Scientist: A tyrosine on one of the target's helices sits among several residues of our nanobody. The target is a PDZ domain-containing protein from Flavobacteriales.

Its sequence is: MNNELPQFKVTLGIMPNYADTKDGMLIDGVSENRPAALAGIRAGDVLTRIGSCEVTEIYSYMNCLSKVNPGDELPITVLRDGEELTVNVKF

The starting nanobody is: QVQLVESGGGLVQSGDSLRLSCTASGRTESLLTMGWYRQAPGKRRELVADISRGGRKRYADSVKGRFTISRDNTKDTVYLQMNSLKPEDTAVYYCNALDILEMPHYWGKGTQVTVSS

The predicted pose of the binder on its target:
Amino acid sequence: MNNELPQFKVTLGIMPNYADTKDGMLIDGVSENRPAALAGIRAGDVLTRIGSCEVTEIYSYMNCLSKVNPGDELPITVLRDGEELTVNVKF
Amino acid sequence: QVQLVESGGGLVQSGDSLRLSCTASGRTESLLTMGWYRQAPGKRRELVADISRGGRKRYADSVKGRFTISRDNTKDTVYLQMNSLKPEDTAVYYCNALDILEMPHYWGKGTQVTVSS
Repeated sequence: MNNELPQFKVTLGIMPNYADTKDGMLIDGVSENRPAALAGIRAGDVLTRIGSCEVTEIYSYMNCLSKVNPGDELPITVLRDGEELTVNVKF
Repeated sequence: QVQLVESGGGLVQSGDSLRLSCTASGRTESLLTMGWYRQAPGKRRELVADISRGGRKRYADSVKGRFTISRDNTKDTVYLQMNSLKPEDTAVYYCNALDILEMPHYWGKGTQVTVSS
């Protein structure tokens, strides 16, 4: 287990909904001109995967994001209107 | 900016309890997690416990079952109830908050907890 302080080298520019579910992380909002917005991610999407890393809630989101480096280009999967949508995100 | 102020540390005997509190002030609306790290002399700073704004909690294995974290979002305050304290829990305890927007960590000045045998 890694007990070190998590470090985040990049951000998506999203505001998560804090309701705790195991089905993904609901997005309440996106910041203009940040990686999520530029890739077409929007409020109401449910974030489920960053690259090969599964997102089920806030802590798994933090864990997945901590593995991303500046300049990475990764597929990100969201649920939108009941369908999975995968978009390419540049960090 | 966010400022964090801790209270509740002290000197106690093995088996005693202490309750730490930490209040955040400033731009607190985007604080994702608040919690506690500790550092004993010569050791790395390690997670003790944290809690998300939505109430999801994490604990270090060494404190699970003995420590309880809770959060009052209306007061931007996090609490750590520390029961069954052991000499191994002796450390400076630092309040920590993580902001979701830019992901910086904010730190309190720390509070000393000393557990004598």

How do they meet?

Colleague: Every structure and binding effect here is inferred by computation, not measured. Numbering runs sequentially along each chain, without an antibody scheme. That tyrosine is Y59, and the binder's T33, D50, S52, R56 and R58 surround it. CDR3 lies against a largely nonpolar target surface that includes F8, M15, P16 and M62.

Scientist: Does binding rise after L32F, in the binder's CDR1?

Colleague: Yes, it is predicted to rise, and this mutant becomes the current lead. Phenylalanine keeps leucine's contacts with the target's Y18, I58 and M62 and adds Y59, so the larger ring may fill this hydrophobic patch better. The binder's S30 and I100 also gain contacts, while T33 and D50 lose theirs with Y59.

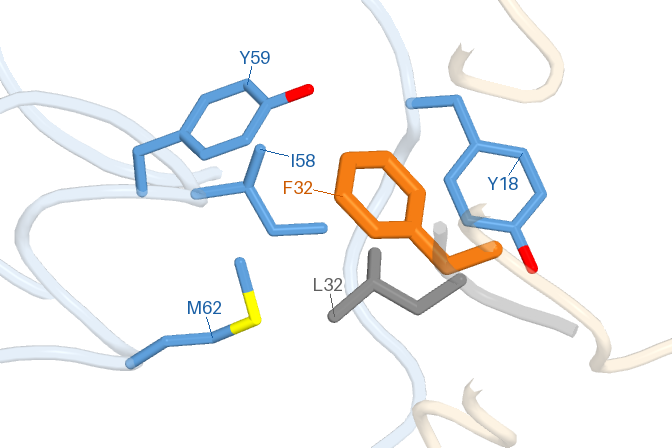
L32F, with the old side chain in gray, the new one in orange and target residues Y18, I58, Y59 and M62 in blue. These views use one predicted model apiece and draw its polar contacts as dashes; a bond that most other predictions lack is treated as absent in the text.

Scientist: Any binding penalty from R56E, in CDR2?

Colleague: Yes, a predicted penalty. Arginine forms a salt bridge with the target's E57 and rests against Y59. Glutamate offers just a hydrogen bond to Y59, probably poor compensation for losing a charge pair.

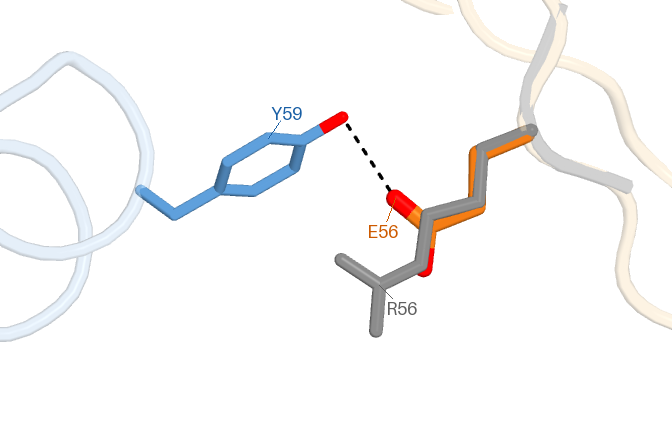
R56E near target Y59, with the old binder laid onto the new pose.

Scientist: How does binding shift, if at all, with M103N in CDR3?

Colleague: It shifts downward in the prediction. Methionine lies against the target's F8, T11 and Y61. The mutant cannot be placed reliably, but a short, polar asparagine seems ill suited to that mostly nonpolar surface.

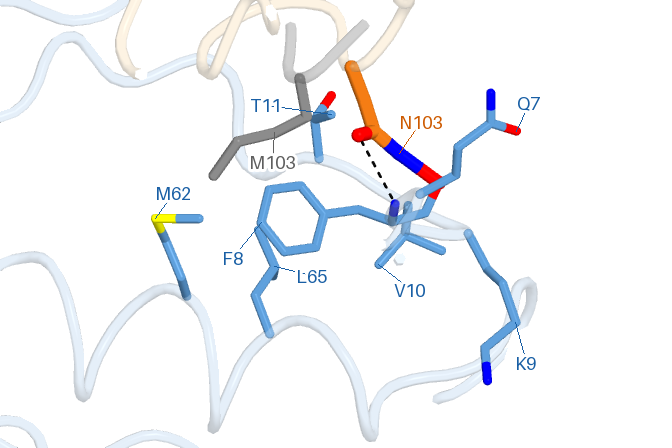
M103N with target residues including F8, T11, M62 and L65.

Scientist: Does H105R, also in CDR3, compromise recognition of the target?

Colleague: Yes, modelled recognition is compromised. Histidine touches the target's L5 and P6 and hydrogen-bonds to the P6 backbone. Arginine retains only L5, suggesting that the compact ring places its polar group better than a long, flexible chain does.

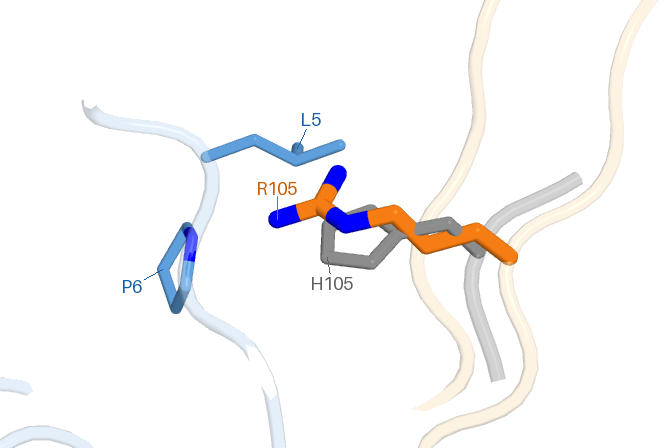
H105R beside target L5 and P6.

Scientist: Can you determine whether binding rises after R53P, in CDR2?

Colleague: It is predicted to stay about flat, so the current lead keeps arginine. Either residue leans on the target's Y18, which apparently needs no positive partner here. Elsewhere, binder L98 gains target F8, while binder M103 loses target Y61.

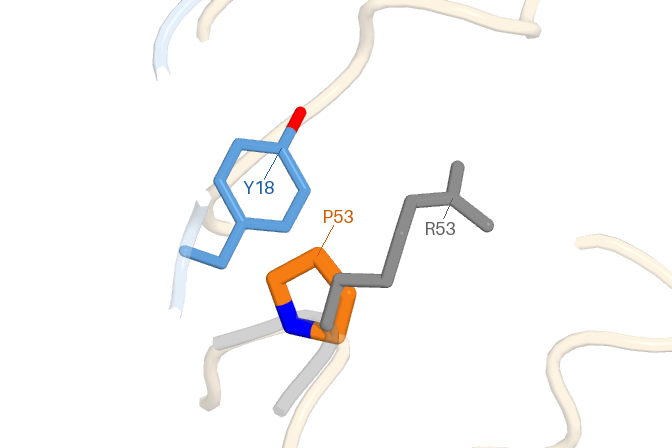
R53P beside target Y18.

Scientist: Is there a penalty for L31F, in CDR1?

Colleague: Yes, computed binding weakens. Both side chains only graze the target's Y18, and binder L98 even gains a contact with target F8. The contacts don't explain this one.

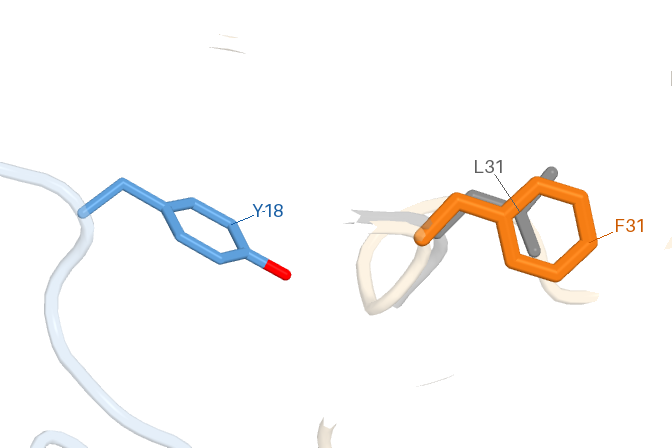
L31F near target Y18.

Scientist: Which way, if either, does binding move with the neighbouring S30G?

Colleague: Downward, by prediction. Serine sits against the target's M15, whereas glycine merely brushes M15 and Y18. Removing the side chain may cost packing and loosen the loop, despite a new hydrogen bond from binder R58 to the backbone of target N2.

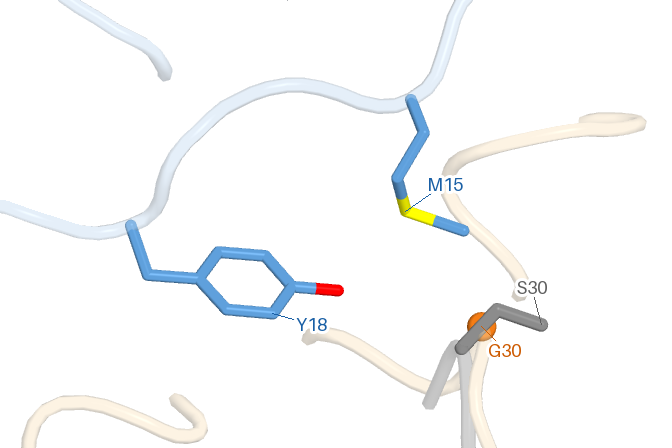
S30G with target M15 and Y18.

Scientist: Does S30Y impair recognition?

Colleague: Yes, recognition is expected to suffer. Tyrosine keeps the contact with the target's M15, but the binder's L101 loses its own. Perhaps position 30 needs enough side chain to reach that methionine while leaving room for CDR3.

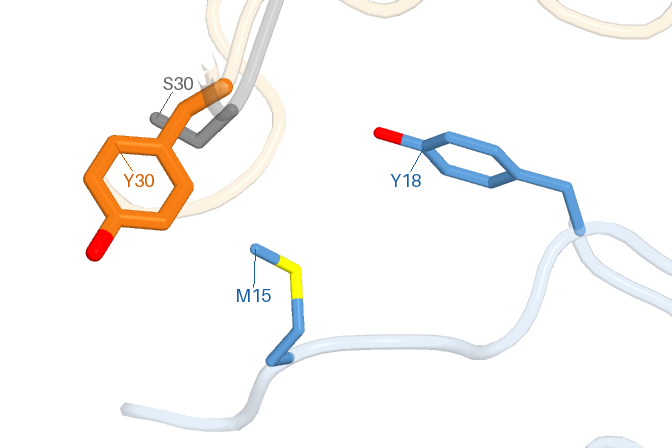
S30Y with target M15 and Y18.

Scientist: Does binding go up after L31P, in the same loop?

Colleague: No, predicted binding falls steeply. Leucine hardly reaches the target's Y18, and the mutant has no dependable bound arrangement. Since phenylalanine also hurts, leucine may help shape CDR1, a role that proline's constrained backbone could disrupt further.

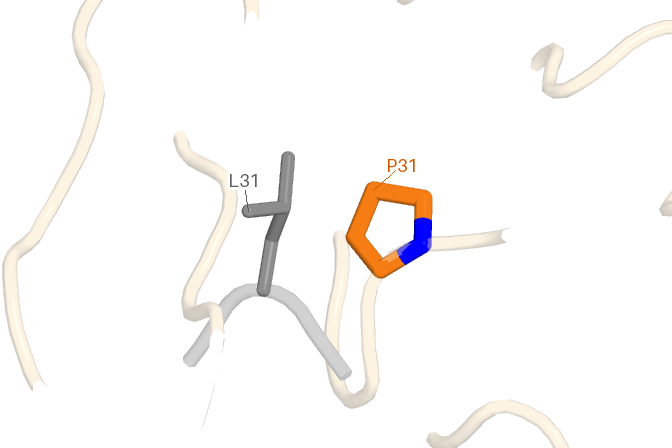
L31P, with no target residue close enough to be drawn.

Scientist: Any cost to binding from T33I, also in CDR1?

Colleague: None; it's a large predicted bonus, and the current lead is now L32F/T33I. In the L32F design, threonine has no lasting target contact, whereas isoleucine meets I58, Y59 and M62 on the target's helix. Trading a hydroxyl for more hydrocarbon plausibly suits that hydrophobic face. Binder D50 also regains its hydrogen bond to Y59, and binder F32 exchanges target Y59 and M62 for M15 and P16.

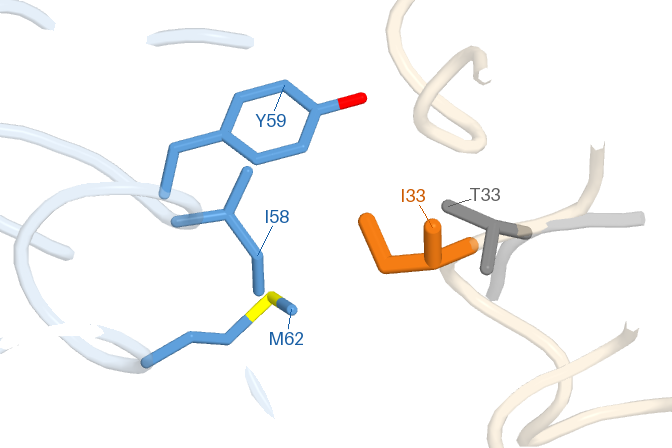
T33I with target I58, Y59 and M62.

Scientist: Could you tell me how binding shifts with I100V, in CDR3?

Colleague: The computed shift is downward. Isoleucine spans the target's P16, I58, Y61 and M62, but valine touches only P16. Though just one carbon smaller, it seems too short to reach the helix.

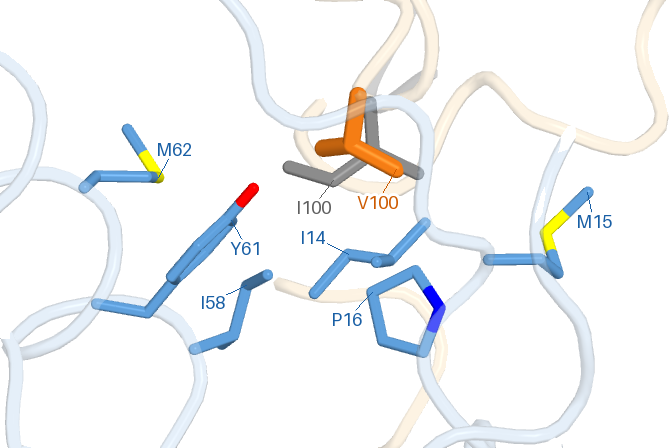
I100V with target residues including P16, I58, Y61 and M62.

Scientist: Is recognition compromised by S52P, in CDR2?

Colleague: Yes, severely, according to the prediction. Serine's backbone hydrogen bond to the target's Y59 gives way to simple packing. The binder's I33 and R56 stop packing against Y59, and R56 comes near the target's K22, another positive charge. The substitution may distort the loop around the tyrosine.

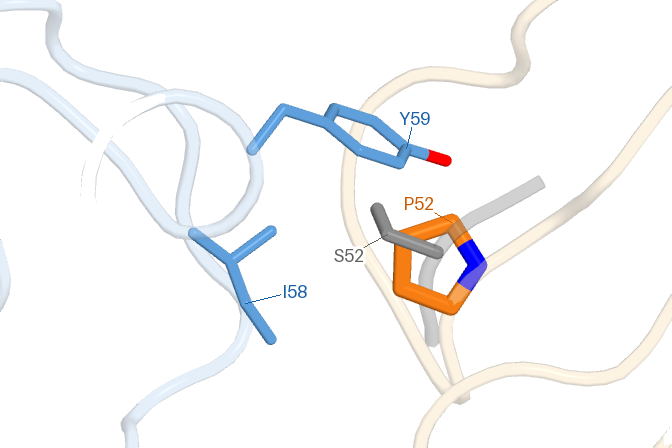
S52P beside target I58 and Y59.

Scientist: Does binding increase with R58N, further along CDR2?

Colleague: No, it is predicted to fall. Arginine lies along the target's M1 and Y59, while asparagine makes no consistent contact, perhaps for lack of reach. Binder I33 also loses target I58.

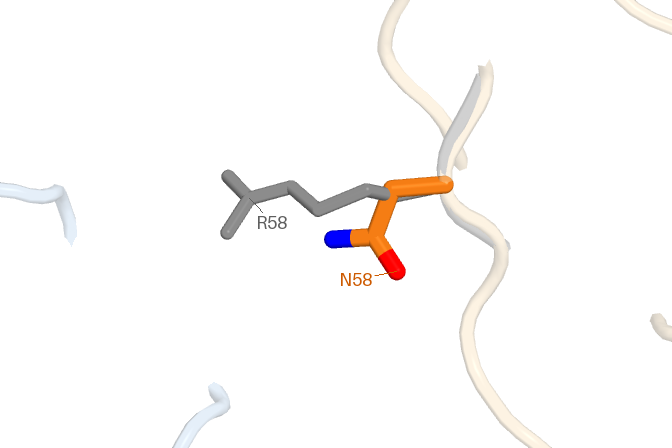
R58N, with the old binder laid onto the new pose and no target residue close enough to be drawn.

Scientist: Any penalty from K57T, next door?

Colleague: None is predicted, and no real bonus either, so lysine stays. Both residues only skim the target's Y59, which suggests that this side chain contributes little to the interface.

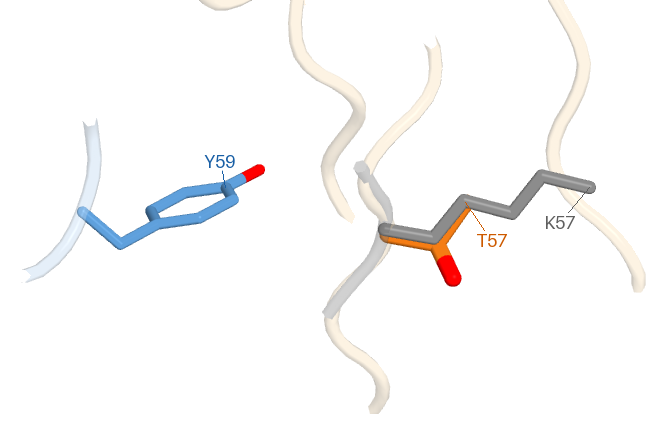
K57T near target Y59.

Scientist: What shift in binding, if any, comes with L101Y in CDR3?

Colleague: A large downward one is predicted. Leucine nestles against the target's I14 and M15. Tyrosine may be too bulky there, although the mutant's placement is too uncertain to confirm that.

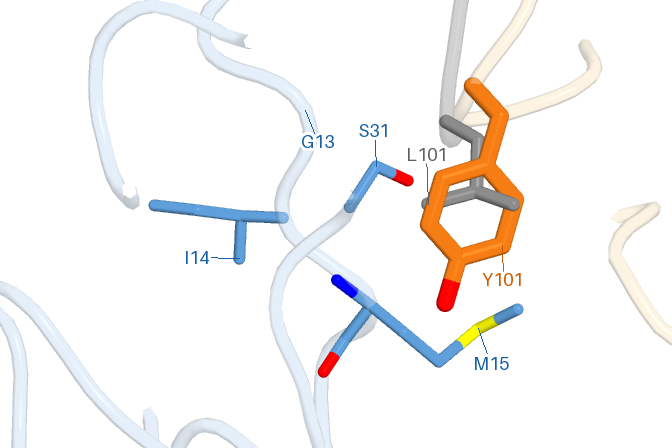
L101Y laid onto the earlier design's pose, with target G13, I14, M15 and S31.

Scientist: Does D50E, in CDR2, compromise recognition?

Colleague: Yes, modelled recognition weakens. Aspartate both touches and hydrogen-bonds to the target's Y59, while glutamate holds no stable contact, and binder I33 loses target I58. The charge is unchanged, so the extra length probably misplaces the carboxylate.

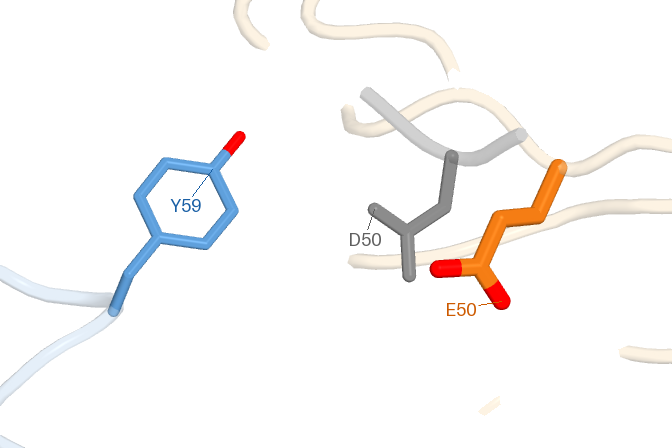
D50E near target Y59.

Scientist: Does binding rise after S30Y, now that the current lead carries T33I?

Colleague: No, predicted binding falls again. Tyrosine takes over serine's contact with the target's M15, and binder L101 once more loses that methionine, consistent with crowding. A new hydrogen bond from binder R56 to the backbone of target T21 apparently doesn't compensate.

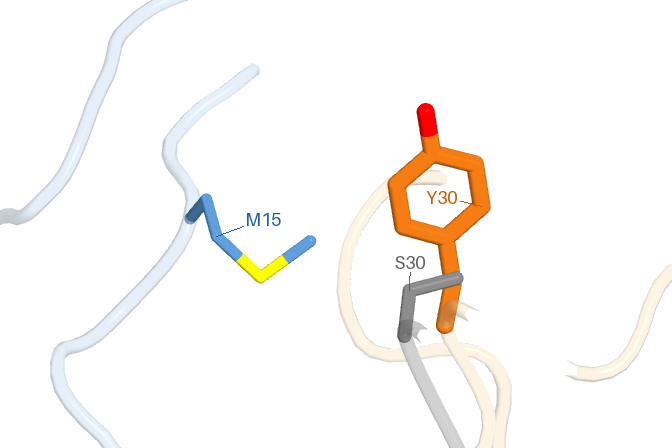
S30Y beside target M15.

Scientist: Does S52R, in CDR2, carry a binding penalty?

Colleague: Yes, a heavy predicted one. Like proline, arginine rests on the target's Y59 without serine's backbone hydrogen bond. Binder F32 also loses target M15 and P16, and binder I33 loses target I58. Both replacements suggest that a small serine lets this loop sit where the bond can form.

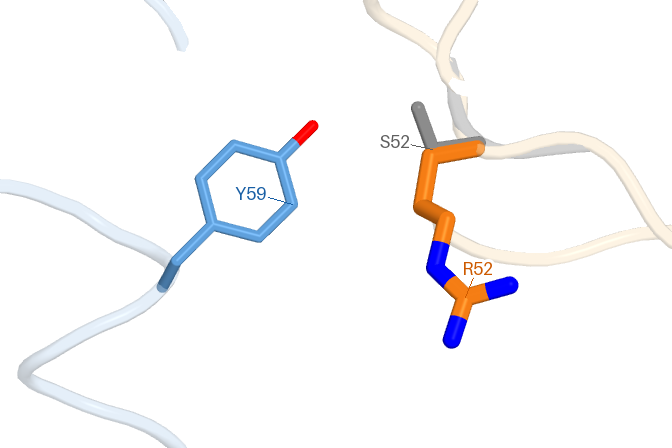
S52R near target Y59, with the old binder laid onto the new pose.

Scientist: How does binding shift, if at all, with R58L in the same loop?

Colleague: Sharply downward, in the prediction. Arginine contacts the target's M1 and Y59, but no trustworthy arrangement emerges with leucine. Since asparagine also does worse, the position may need arginine's length or its flat, charged tip.

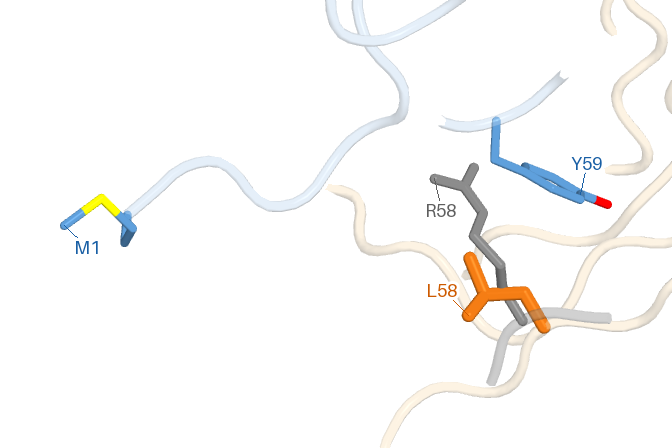
R58L with target M1 and Y59.

Scientist: Which design comes out best overall?

Colleague: L32F/T33I, which is predicted to bind far better than the starting nanobody. Confidence in its modelled interface is moderate.

Its sequence is: QVQLVESGGGLVQSGDSLRLSCTASGRTESLFIMGWYRQAPGKRRELVADISRGGRKRYADSVKGRFTISRDNTKDTVYLQMNSLKPEDTAVYYCNALDILEMPHYWGKGTQVTVSS

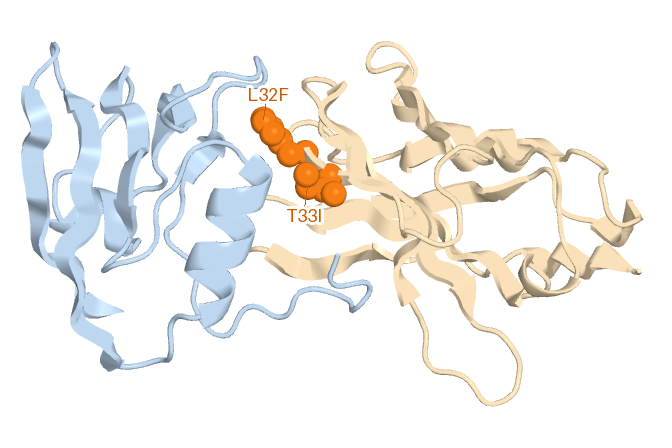
The whole final complex, with the target in pale blue, the binder in pale orange and the L32F/T33I side chains as orange spheres.

Scientist: So what does this target want from a binder?

Colleague: The predictions favor hydrophobic side chains of the right size. In CDR1, that means an aromatic F32 against the target's M15, P16 and Y18, and especially a branched I33 against its I58, Y59 and M62. In CDR3, they favor I100 reaching from target P16 to the helix, L101 on target I14 and M15, and a long, nonpolar M103 by target F8.

They also favor precisely placed polar groups. Around the target's Y59, the binder does best with a short acidic D50, a small S52 that keeps its backbone hydrogen bond, and a long R58. A positive R56 pairs with target D20 and E57, and H105 hydrogen-bonds to the backbone of target P6.

The predictions argue against reversing the charge at binder position 56, shortening 58 or 100, lengthening 50, or putting proline at 31 or 52. They also disfavor glycine at 30, arginine at 52 or 105, and the aromatic replacements at 30, 31 and 101. Positions 53 and 57 look more tolerant, though each judgment rests on a single substitution.